Q: The target is the GntR-type helix-turn-helix domain of Bacillus subtilis YhcF: KPIYLQIADQIFYRLVRKELLPGDKLPSVREMAIQTKVNPNTIQRTYSEMERLGIVETRRGQGTFIAEK

The starting antibody Fv, with heavy (HC) and light (LC) chains each numbered sequentially, is: VH: QVQLVQSGAEVKKPGSSVKVSCKASGGSFDDHPHHWVRQAPGQGLEWIGRILAALDLLNYNQKFKGRATITADKSTSTAYMELSSLRSEDTAVYYCARFASILDGELDYWGQGTLVTVSS VL: QIQLTQSPSSLSASVGDRVTITCSASSSVNAMYWYQQKPGKAPKAWIYYTSDLYSGVPSRFSGSGSGTDYTLTISSLQPEDFATYYCQQVYNGLVTFGGGTKVEIK

Folding the sequences together gives this model.
Amino acid sequence: KPIYLQIADQIFYRLVRKELLPGDKLPSVREMAIQTKVNPNTIQRTYSEMERLGIVETRRGQGTFIAEK
Amino acid sequence: QVQLVQSGAEVKKPGSSVKVSCKASGGSFDDHPHHWVRQAPGQGLEWIGRILAALDLLNYNQKFKGRATITADKSTSTAYMELSSLRSEDTAVYYCARFASILDGELDYWGQGTLVTVSS
Amino acid sequence: QIQLTQSPSSLSASVGDRVTITCSASSSVNAMYWYQQKPGKAPKAWIYYTSDLYSGVPSRFSGSGSGTDYTLTISSLQPEDFATYYCQQVYNGLVTFGGGTKVEIK
């Protein structure tokens, strides 16, 4: 299973388990890339696809956040 | 394969409300977002909003704030969009859709559309 | 909220022509998505994440761009490509469609 899918699955799974909550800030693209040893472009695509699903929101200058209700 | 089947066409008077349903079958409902998009005759596509039922996450186009209400019934795998205070410019075909996503292999699915006509 | 401006709004071209459709965003976005719609039908996914062709889309189609400027190109227009094409983006959880570009075959 591609690493970007594993990352997205982990975020989704933690949301379902309420270990992540609406409004929580996710690591920056750079921070997540370092933590996972994954190319930053791959993290950016993962975050962008999650935003299209409505799971996260990108706010310029502030980062990427779990979507609010 | 997933199918999205919408409720039938409606004719409404100005000032009233309409509630369009979208029943999903052939796959999981709760963990895939359902979008509402409308298209007035001869016009382009306009996004109304989205619901992700598993997480109770909602987003609305600011244009429809206060008039549109999107809900879901997990037990019947049905999404709903209600638009209140209808005006003639709300005449459109209303679609429900699941957009393609590489994250879960989701294919692009659109309902057949529901024509809502607002006239006096 | 981000506005998407498609250009041209319509065009007429001959079979075999190279066709380019542009989509300009009012501020920078991470990716652009494209839909094809034929009259009387629901839209279909065509290109996602800027350049990836949706399953079954002919290889004569391509997408490119970054920042505010994105394009959909048809390298050799075919009669079945008569349709309206819409760009789409997401930012801050909000989805926006462009106004559409109607492609007509001469």
């Amino acid at each position: 299973k591609p690493i970007y899918l594993q990352i997205a699955d982990q975020i989704f799974y933690r949301l379902v388990r309420k270990e992540l909550l609406p409004g929580d800030k996710l690591p920056s693209v750079r921070e997540m890339a370092i933590q996972t040893k994954v190319n930053p472009n791959t993290i950016q695509r993962t975050y962008s696809e999650m935003e299209r699903l409505g799971i996260v929101e990108t706010r310029r200058g502030q980062g990427t956040f779990i979507a609010e209700k | 394969q997933v199918q999205l089947v919408q409720s039938g066409a409606e004719v409404k008077k100005p000032g009233s409300s309409v509630k369009v349903s979208c029943k999903a079958s052939g796959g999981s409902f709760d963990d895939h977002p359902h979008h509402w998009v409308r298209q007035a005759p001869g016009q382009g596509l306009e996004w109304i909003g989205r619901i992700l039922a598993a997480l109770d996450l909602l987003n609305y186009n600011q244009k429809f704030k206060g008039r549109a209400t999107i809900t879901a019934d997990k037990s019947t795998s049905t999404a709903y969009m209600e638009l209140s205070s209808l005006r003639s410019e709300d005449t459109a075909v209303y679609y429900c859709a699941r957009f393609a996503s590489i994250l879960d292999g989701e294919l692009d699915y659109w309902g057949q559309g529901t024509l809502v006509t607002v006239s006096s | 909220q981000i506005q998407l401006t498609q250009s041209p709004s319509s065009l007429s071209a001959s079979v075999g022509d190279r066709v380019t459709i542009t989509c300009s965003a009012s501020s920078s976005v991470n990716a652009m998505y494209w839909y094809q719609q034929k009259p009387g039908k629901a839209p279909k996914a065509w290109i996602y994440y800027t350049s990836d062709l949706y399953s079954g889309v002919p290889s004569r189609f391509s997408g490119s761009g970054s920042g505010t400027d994105y394009t959909l190109t048809i390298s050799s227009l075919q009669p079945e490509d008569f349709a309206t094409y819409y760009c789409q983006q997401v930012y801050n959880g909000l989805v926006t469609f462009g106004g559409g570009t109607k492609v007509e075959i001469k």

A: All structures and binding effects here are computed rather than measured, and may be mistaken.

Q: Do valine in place of HC Arg50 and glutamine in place of HC Ala100 improve binding?

A: No, predicted binding worsens. In the parent sequence, the best so far, HC Arg50 rests against target Gly54, and the HC Ala100 backbone hydrogen-bonds to target Arg52. The edited design has no reliable pose to explain the loss.

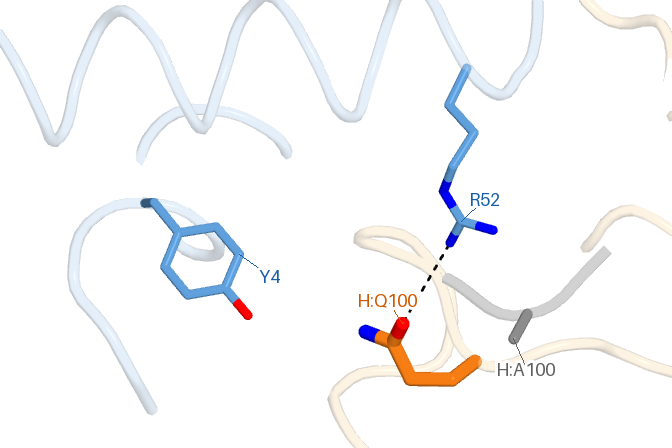
Glutamine in place of HC Ala100 near target Tyr4 and Arg52, with the old side chain gray, the new orange and the target blue. Here and below, any dashes link polar atoms that lie close in one sampled model; some don't hold up in repeat predictions, and the text doesn't count them.

Q: Do tyrosine in place of LC Val29 and arginine in place of LC Asn30 damage binding?

A: They do; modelled binding suffers. The original CDR-L1 residues only graze target Arg60, Gln44 and Ser48. Larger side chains may fit poorly, but their placement is uncertain.

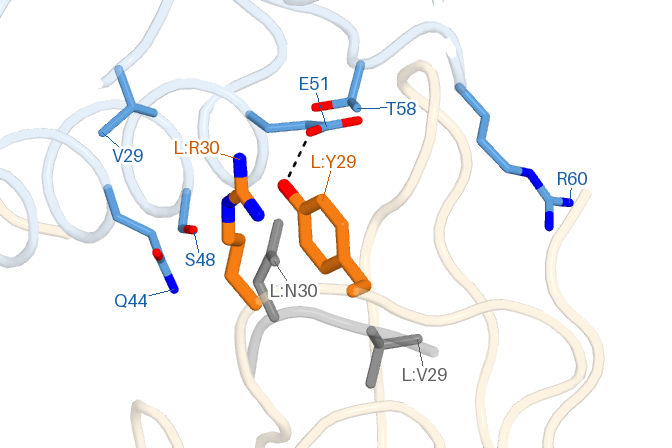
Tyrosine in place of LC Val29 and arginine in place of LC Asn30, with target Gln44, Ser48 and Arg60.

Q: Do tyrosine in place of HC Arg50 and arginine in place of LC Gly93 weaken or strengthen the grip?

A: They strengthen the predicted grip, and both enter the parent sequence. The tyrosine keeps the packing against target Gly54 and adds a hydrogen bond to its backbone. LC Gly93 offers only a backbone bond to target Glu51, whereas the long, positive arginine forms a salt bridge with target Glu57, lies against Gly54 and Ala67, and bonds to the Glu68 backbone. Either edit could account for the gain.

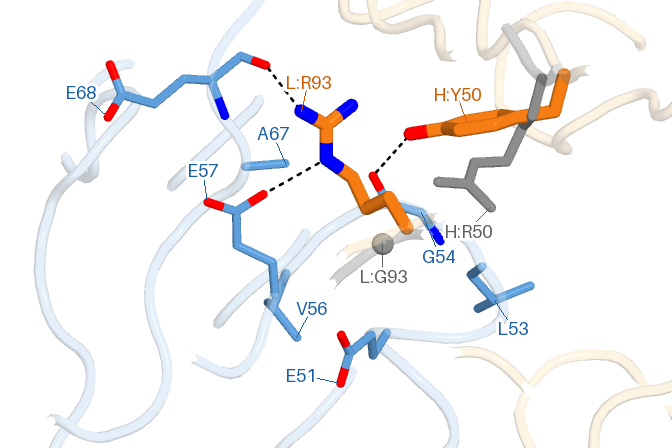
Tyrosine in place of HC Arg50 and arginine in place of LC Gly93, with target Gly54, Glu57 and Glu68.

Q: Is glutamate in place of HC His35, with glutamine in place of LC Asn30 and arginine in place of LC Tyr33, an upgrade or a downgrade?

A: A large predicted downgrade, with no dependable pose. The first two positions hardly reach the target, but LC Tyr33 hydrogen-bonds to target Glu49 and lies against Arg52, which might repel another arginine.

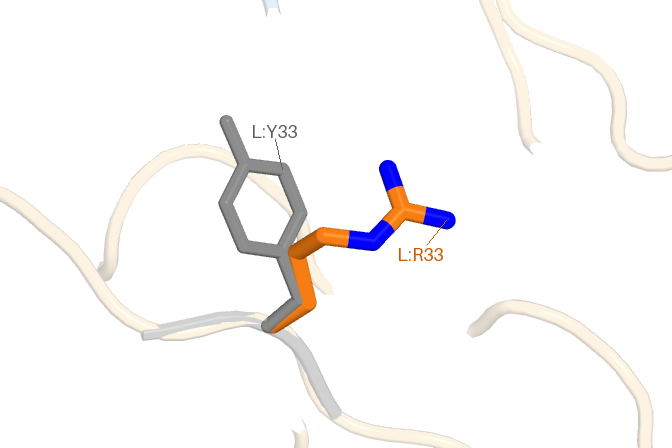
Arginine in place of LC Tyr33, with the old binder overlaid on the new pose.

Q: Do valine in place of HC Ile102 and glycine in place of LC Asn92 make the binder stick better?

A: Yes, predicted binding improves greatly, and both are kept. The shorter valine still touches target Tyr4 and Glu49 but leaves Arg45. Glycine preserves the backbone bond to target Glu51, and neighboring LC Arg93 gains one too. Its flexibility may help CDR-L3 settle, though these modest shifts don't fully explain the gain.

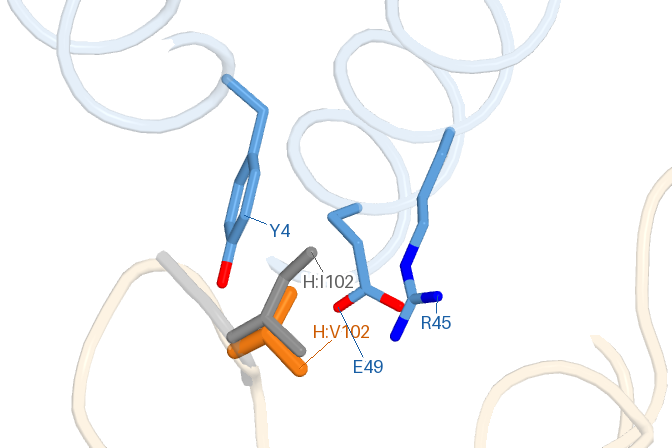
Valine in place of HC Ile102, with target Tyr4, Arg45 and Glu49.

Q: Do isoleucine in place of HC Pro33, leucine in place of LC Asn30 and lysine in place of LC Val90 harm binding?

A: They do, severely, in the prediction. HC Pro33 normally meets target Leu53, and LC Val90 meets target Glu51 and Arg52. Lysine might sit badly beside that arginine, but no trustworthy pose emerges.

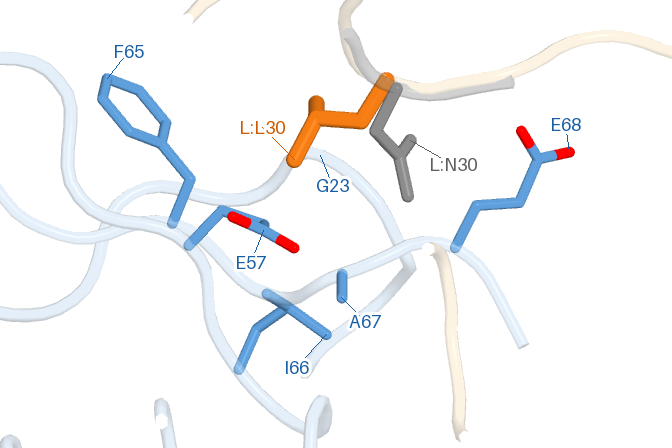
Leucine in place of LC Asn30, old binder overlaid on the new pose, with target Glu57, Phe65 and Ala67.

Q: Do serine in place of HC Leu57 and glycine in place of LC Arg93 loosen or tighten the grip?

A: Neither; the modelled grip is essentially unchanged, and the parent sequence stays. Serine gives up packing against target Ala67 and Glu68, and glycine loses the salt bridge to target Glu57. A new hydrogen bond from HC Asn59 to that glutamate may compensate.

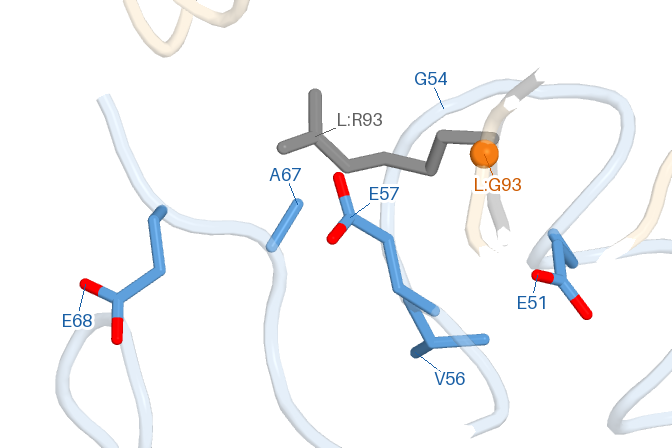
Glycine in place of LC Arg93, with target Glu51, Glu57 and Glu68.

Q: Is threonine in place of HC Pro33, with tyrosine in place of HC Phe99 and glycine in place of LC Arg93, a step up or down?

A: A long step down in predicted binding. Threonine adds a bond to the target Leu53 backbone, and tyrosine packs more closely against target Arg52. However, the Glu57 salt bridge to the target disappears, as do hydrogen bonds from HC Tyr50, Ala100 and Ser101, plausibly outweighing those gains.

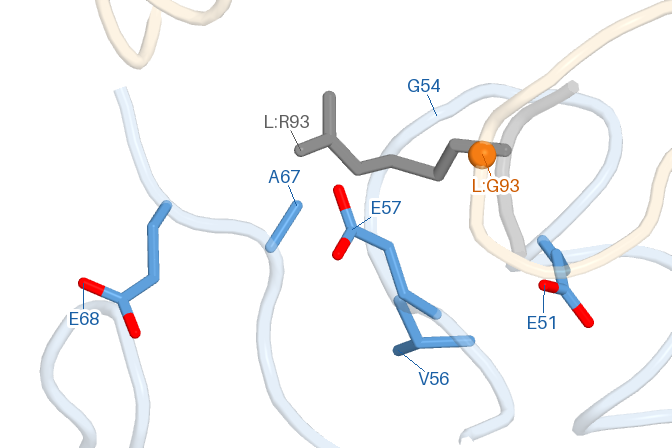
Glycine in place of LC Arg93, with target Gly54, Glu57 and Ala67.

Q: Do asparagine in place of HC Ser101 and glutamine in place of LC Tyr33 improve binding?

A: No, computed binding stays roughly level, and neither is kept. Both hydrogen bonds to target Glu49 go, but asparagine meets target Leu53, glutamine still lies against target Arg52, and LC Tyr54 gains a bond to that arginine. The lost bonds therefore look replaceable.

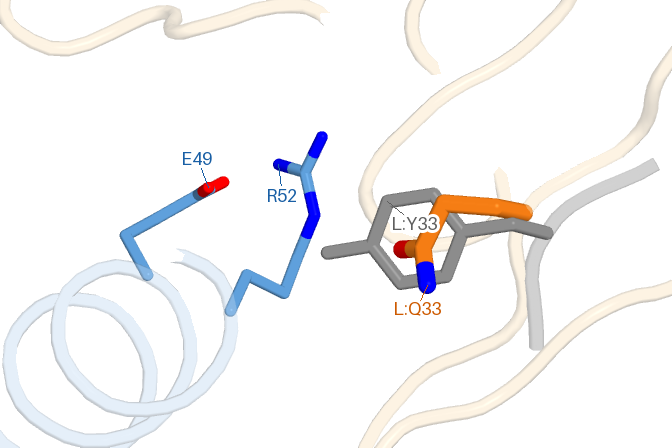
Glutamine in place of LC Tyr33, with target Glu49 and Arg52.

Q: Do proline in place of HC Ala100 and glycine in place of HC Leu103 damage binding?

A: They don't; predicted binding is stable, though neither is adopted. Proline loses the backbone bond to target Arg52, and glycine vacates a largely hydrophobic target patch including Tyr4, Leu5, Ala8 and Leu53. New HC Leu55 contacts with target Leu15, Val16 and Ile55 may offset this.

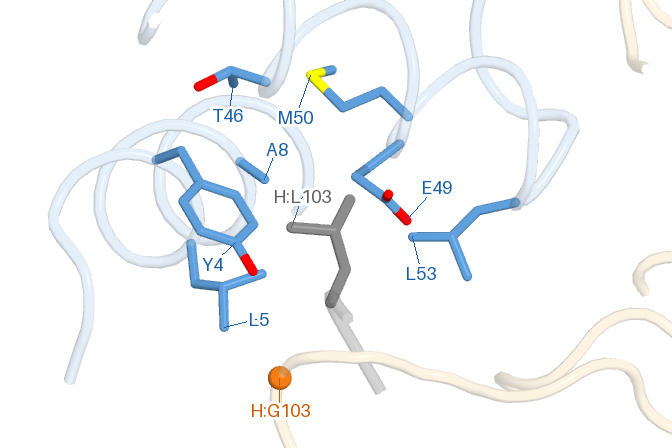
Glycine in place of HC Leu103, with target Tyr4, Leu5 and Leu53.

Q: Do histidine in place of HC Val102 and glutamate in place of both LC Ser28 and LC Tyr91 weaken or strengthen the grip?

A: They weaken the predicted grip sharply, although histidine adds hydrogen bonds to target Tyr4 and Arg45. LC Glu28 keeps a backbone bond to target Arg60, and LC Glu91 pairs with its charge. Losing the tyrosine's packing against target Thr58 and Arg60, and the LC Ser27 hydrogen bond, may cost more.

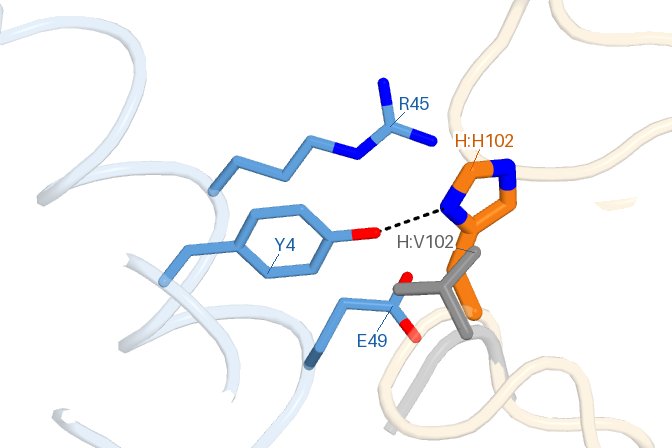
Histidine in place of HC Val102, with target Tyr4, Arg45 and Glu49.

Q: Is tyrosine in place of HC Phe99, with glycine in place of LC Arg93, an upgrade or a downgrade?

A: A steep predicted downgrade, without a credible pose. HC Phe99 only brushes target Arg52, while LC Arg93 reaches broadly around target Glu57. The same glycine is tolerated alongside HC Ser57, so its cost seems to depend on context.

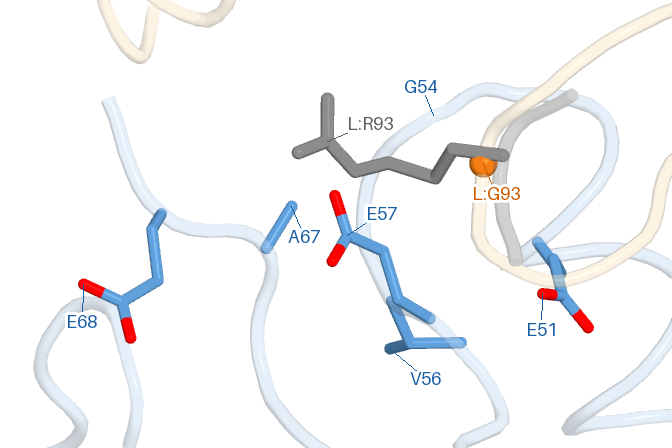
Glycine in place of LC Arg93, with target Val56, Glu57 and Ala67.

Q: Do valine in place of HC Leu103, tyrosine in place of LC Asp52 and tryptophan in place of LC Gln88 help binding?

A: No, expected binding is far worse. The edits shorten the leucine on the hydrophobic patch, remove the aspartate's salt bridge to target Arg45, and put a bulky ring where glutamine bonds to target Arg52. With no reliable pose, the cause stays open.

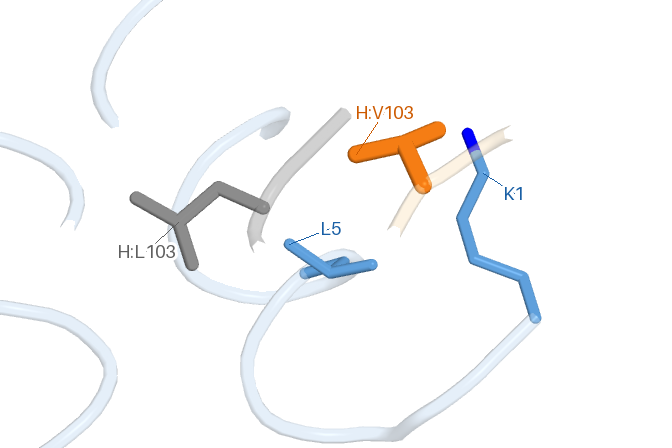
Valine in place of HC Leu103, old binder overlaid on the new pose, with target Lys1 and Leu5.

Q: Do methionine in place of HC Pro33, tyrosine in place of HC Leu58 and glutamine in place of HC Leu103 hurt binding?

A: They do; modelled binding suffers badly. Methionine still meets target Leu53, tyrosine makes no lasting contact, and glutamine retains only target Leu5 and Leu53 from the leucine's patch. Since glycine is tolerated there in another design, that lost packing is an incomplete explanation.

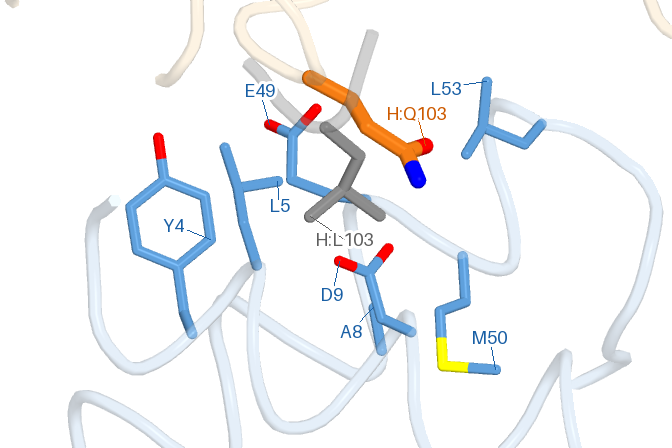
Glutamine in place of HC Leu103, with target Leu5, Ala8 and Leu53.

Q: Do threonine in place of HC Pro33 and arginine in place of HC Tyr50 loosen or tighten the grip?

A: They loosen the computed grip greatly. Threonine trades packing against target Leu53 for a bond to its backbone, while arginine bonds to the backbone of target Arg52 instead of Gly54. HC Ser101 and LC Ser27 also lose hydrogen bonds, suggesting a wider shift in fit.

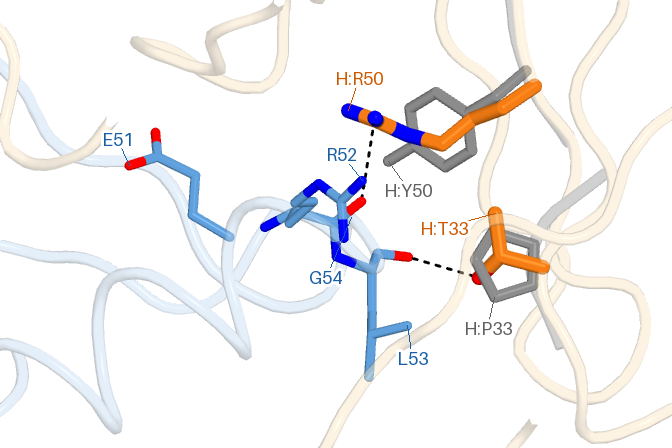
Threonine in place of HC Pro33 and arginine in place of HC Tyr50, with target Arg52, Leu53 and Gly54.

Q: Is glutamine in place of HC Phe99, with histidine in place of HC Ser101 and aspartate in place of LC Ser28, a step up or down?

A: Far down, by prediction. The original residues respectively skim target Arg52, bond to target Glu49 and make a backbone bond to target Arg60. The new pose is too uncertain to explain the drop.

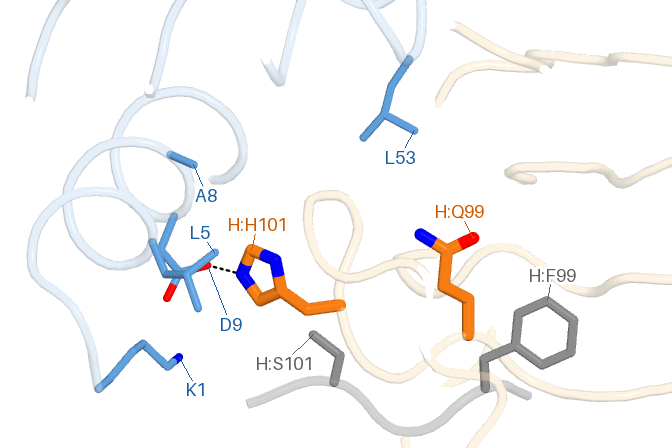
Glutamine in place of HC Phe99 and histidine in place of HC Ser101, old binder overlaid on the new pose, with target Leu5, Asp9 and Leu53.

Q: Do aspartate in place of LC Gln88 and glutamate in place of LC Val90 make the binder stick better?

A: No, predicted binding is much worse, with no convincing pose. Both original residues contact target Arg52, so acids might seem suitable. However, burying charges is costly, and nearby target Glu51 may repel them.

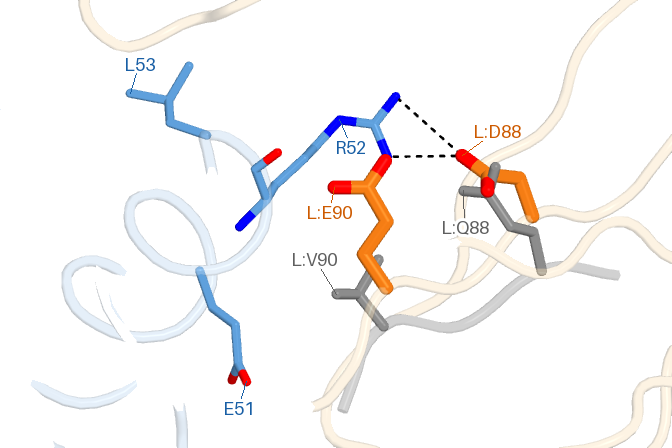
Aspartate in place of LC Gln88 and glutamate in place of LC Val90, with target Glu51 and Arg52.

Q: Do tryptophan in place of HC Leu58 and tyrosine in place of LC Asp52 damage binding?

A: They do; expected binding declines. Tryptophan gains contact with target Lys69, but tyrosine replaces the salt bridge to target Arg45 with a hydrogen bond. The lost charge pairing may be responsible.

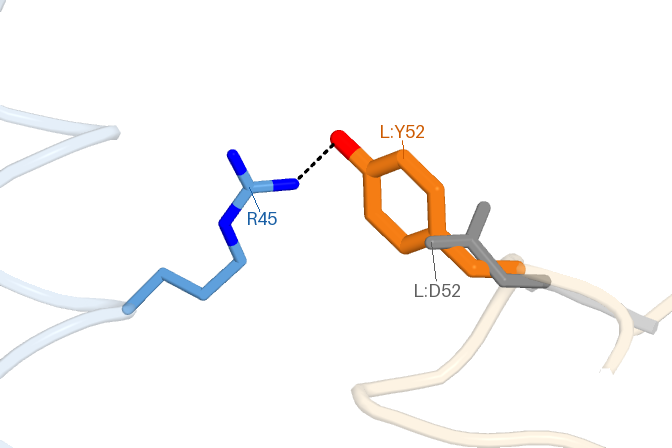
Tyrosine in place of LC Asp52, with target Arg45.

Q: Do tyrosine in place of HC Phe99, threonine in place of HC Leu103 and phenylalanine in place of HC Gly105 weaken or strengthen the grip?

A: They strengthen the predicted grip slightly, and all are kept. Threonine largely withdraws from the hydrophobic patch, while phenylalanine covers target Tyr4, Leu5, Glu49 and Leu53 from a position with no steady contact before, apparently taking over the leucine's role. Tyrosine packs against target Arg52 and bonds to it through the backbone, as HC Ala100 loses its own bond. No single edit can be credited.

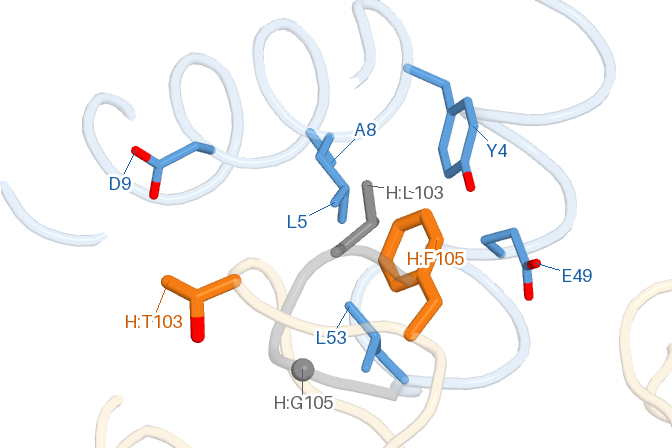
Threonine in place of HC Leu103 and phenylalanine in place of HC Gly105, old binder overlaid on the new pose, with target Tyr4, Leu5 and Leu53.

Q: Which design comes out best overall?

A: That latest one: VH: QVQLVQSGAEVKKPGSSVKVSCKASGGSFDDHPHHWVRQAPGQGLEWIGYILAALDLLNYNQKFKGRATITADKSTSTAYMELSSLRSEDTAVYYCARYASVTDFELDYWGQGTLVTVSS VL: QIQLTQSPSSLSASVGDRVTITCSASSSVNAMYWYQQKPGKAPKAWIYYTSDLYSGVPSRFSGSGSGTDYTLTISSLQPEDFATYYCQQVYGRLVTFGGGTKVEIK

It carries HC Tyr50, Tyr99, Val102, Thr103 and Phe105, plus LC Gly92 and Arg93. Its interface is confidently modelled, and its predicted binding is far better than the starting design's.

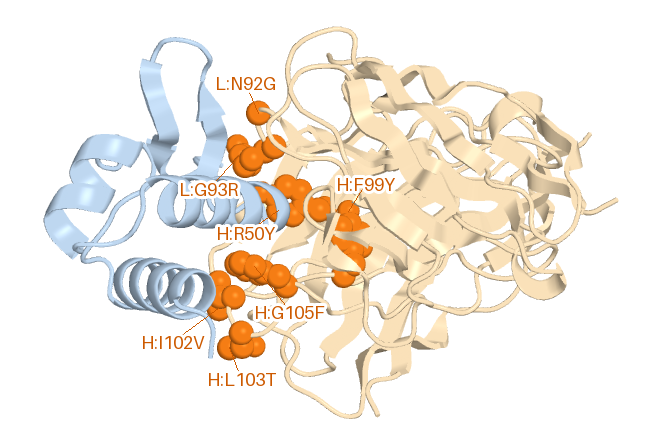
The whole final complex, target pale blue and binder pale orange, with side chains that differ from the start as orange spheres.

Q: What does this target want from a binder?

A: The predictions favor nonpolar cover for target Tyr4, Leu5, Ala8, Phe12 and Leu53, supplied by HC Pro33, Leu55, Val102 and Phe105, with some freedom over which position provides it. Around target Arg52 they favor neutral packing and hydrogen-bonding partners: HC Tyr99 and LC Tyr33, Tyr35, Gln88 and Val90.

They also favor HC Tyr50 at target Gly54, LC Tyr91 against target Arg60, and a flexible LC Gly92 backbone at target Glu51. Charge fits where LC Asp52 meets target Arg45 and LC Arg93 meets target Glu57.

They disfavor designs that put charges at LC positions 33, 88, 90 or 91, or replace HC Pro33 or LC Asp52, although each of these cautions rests on edits made in combination.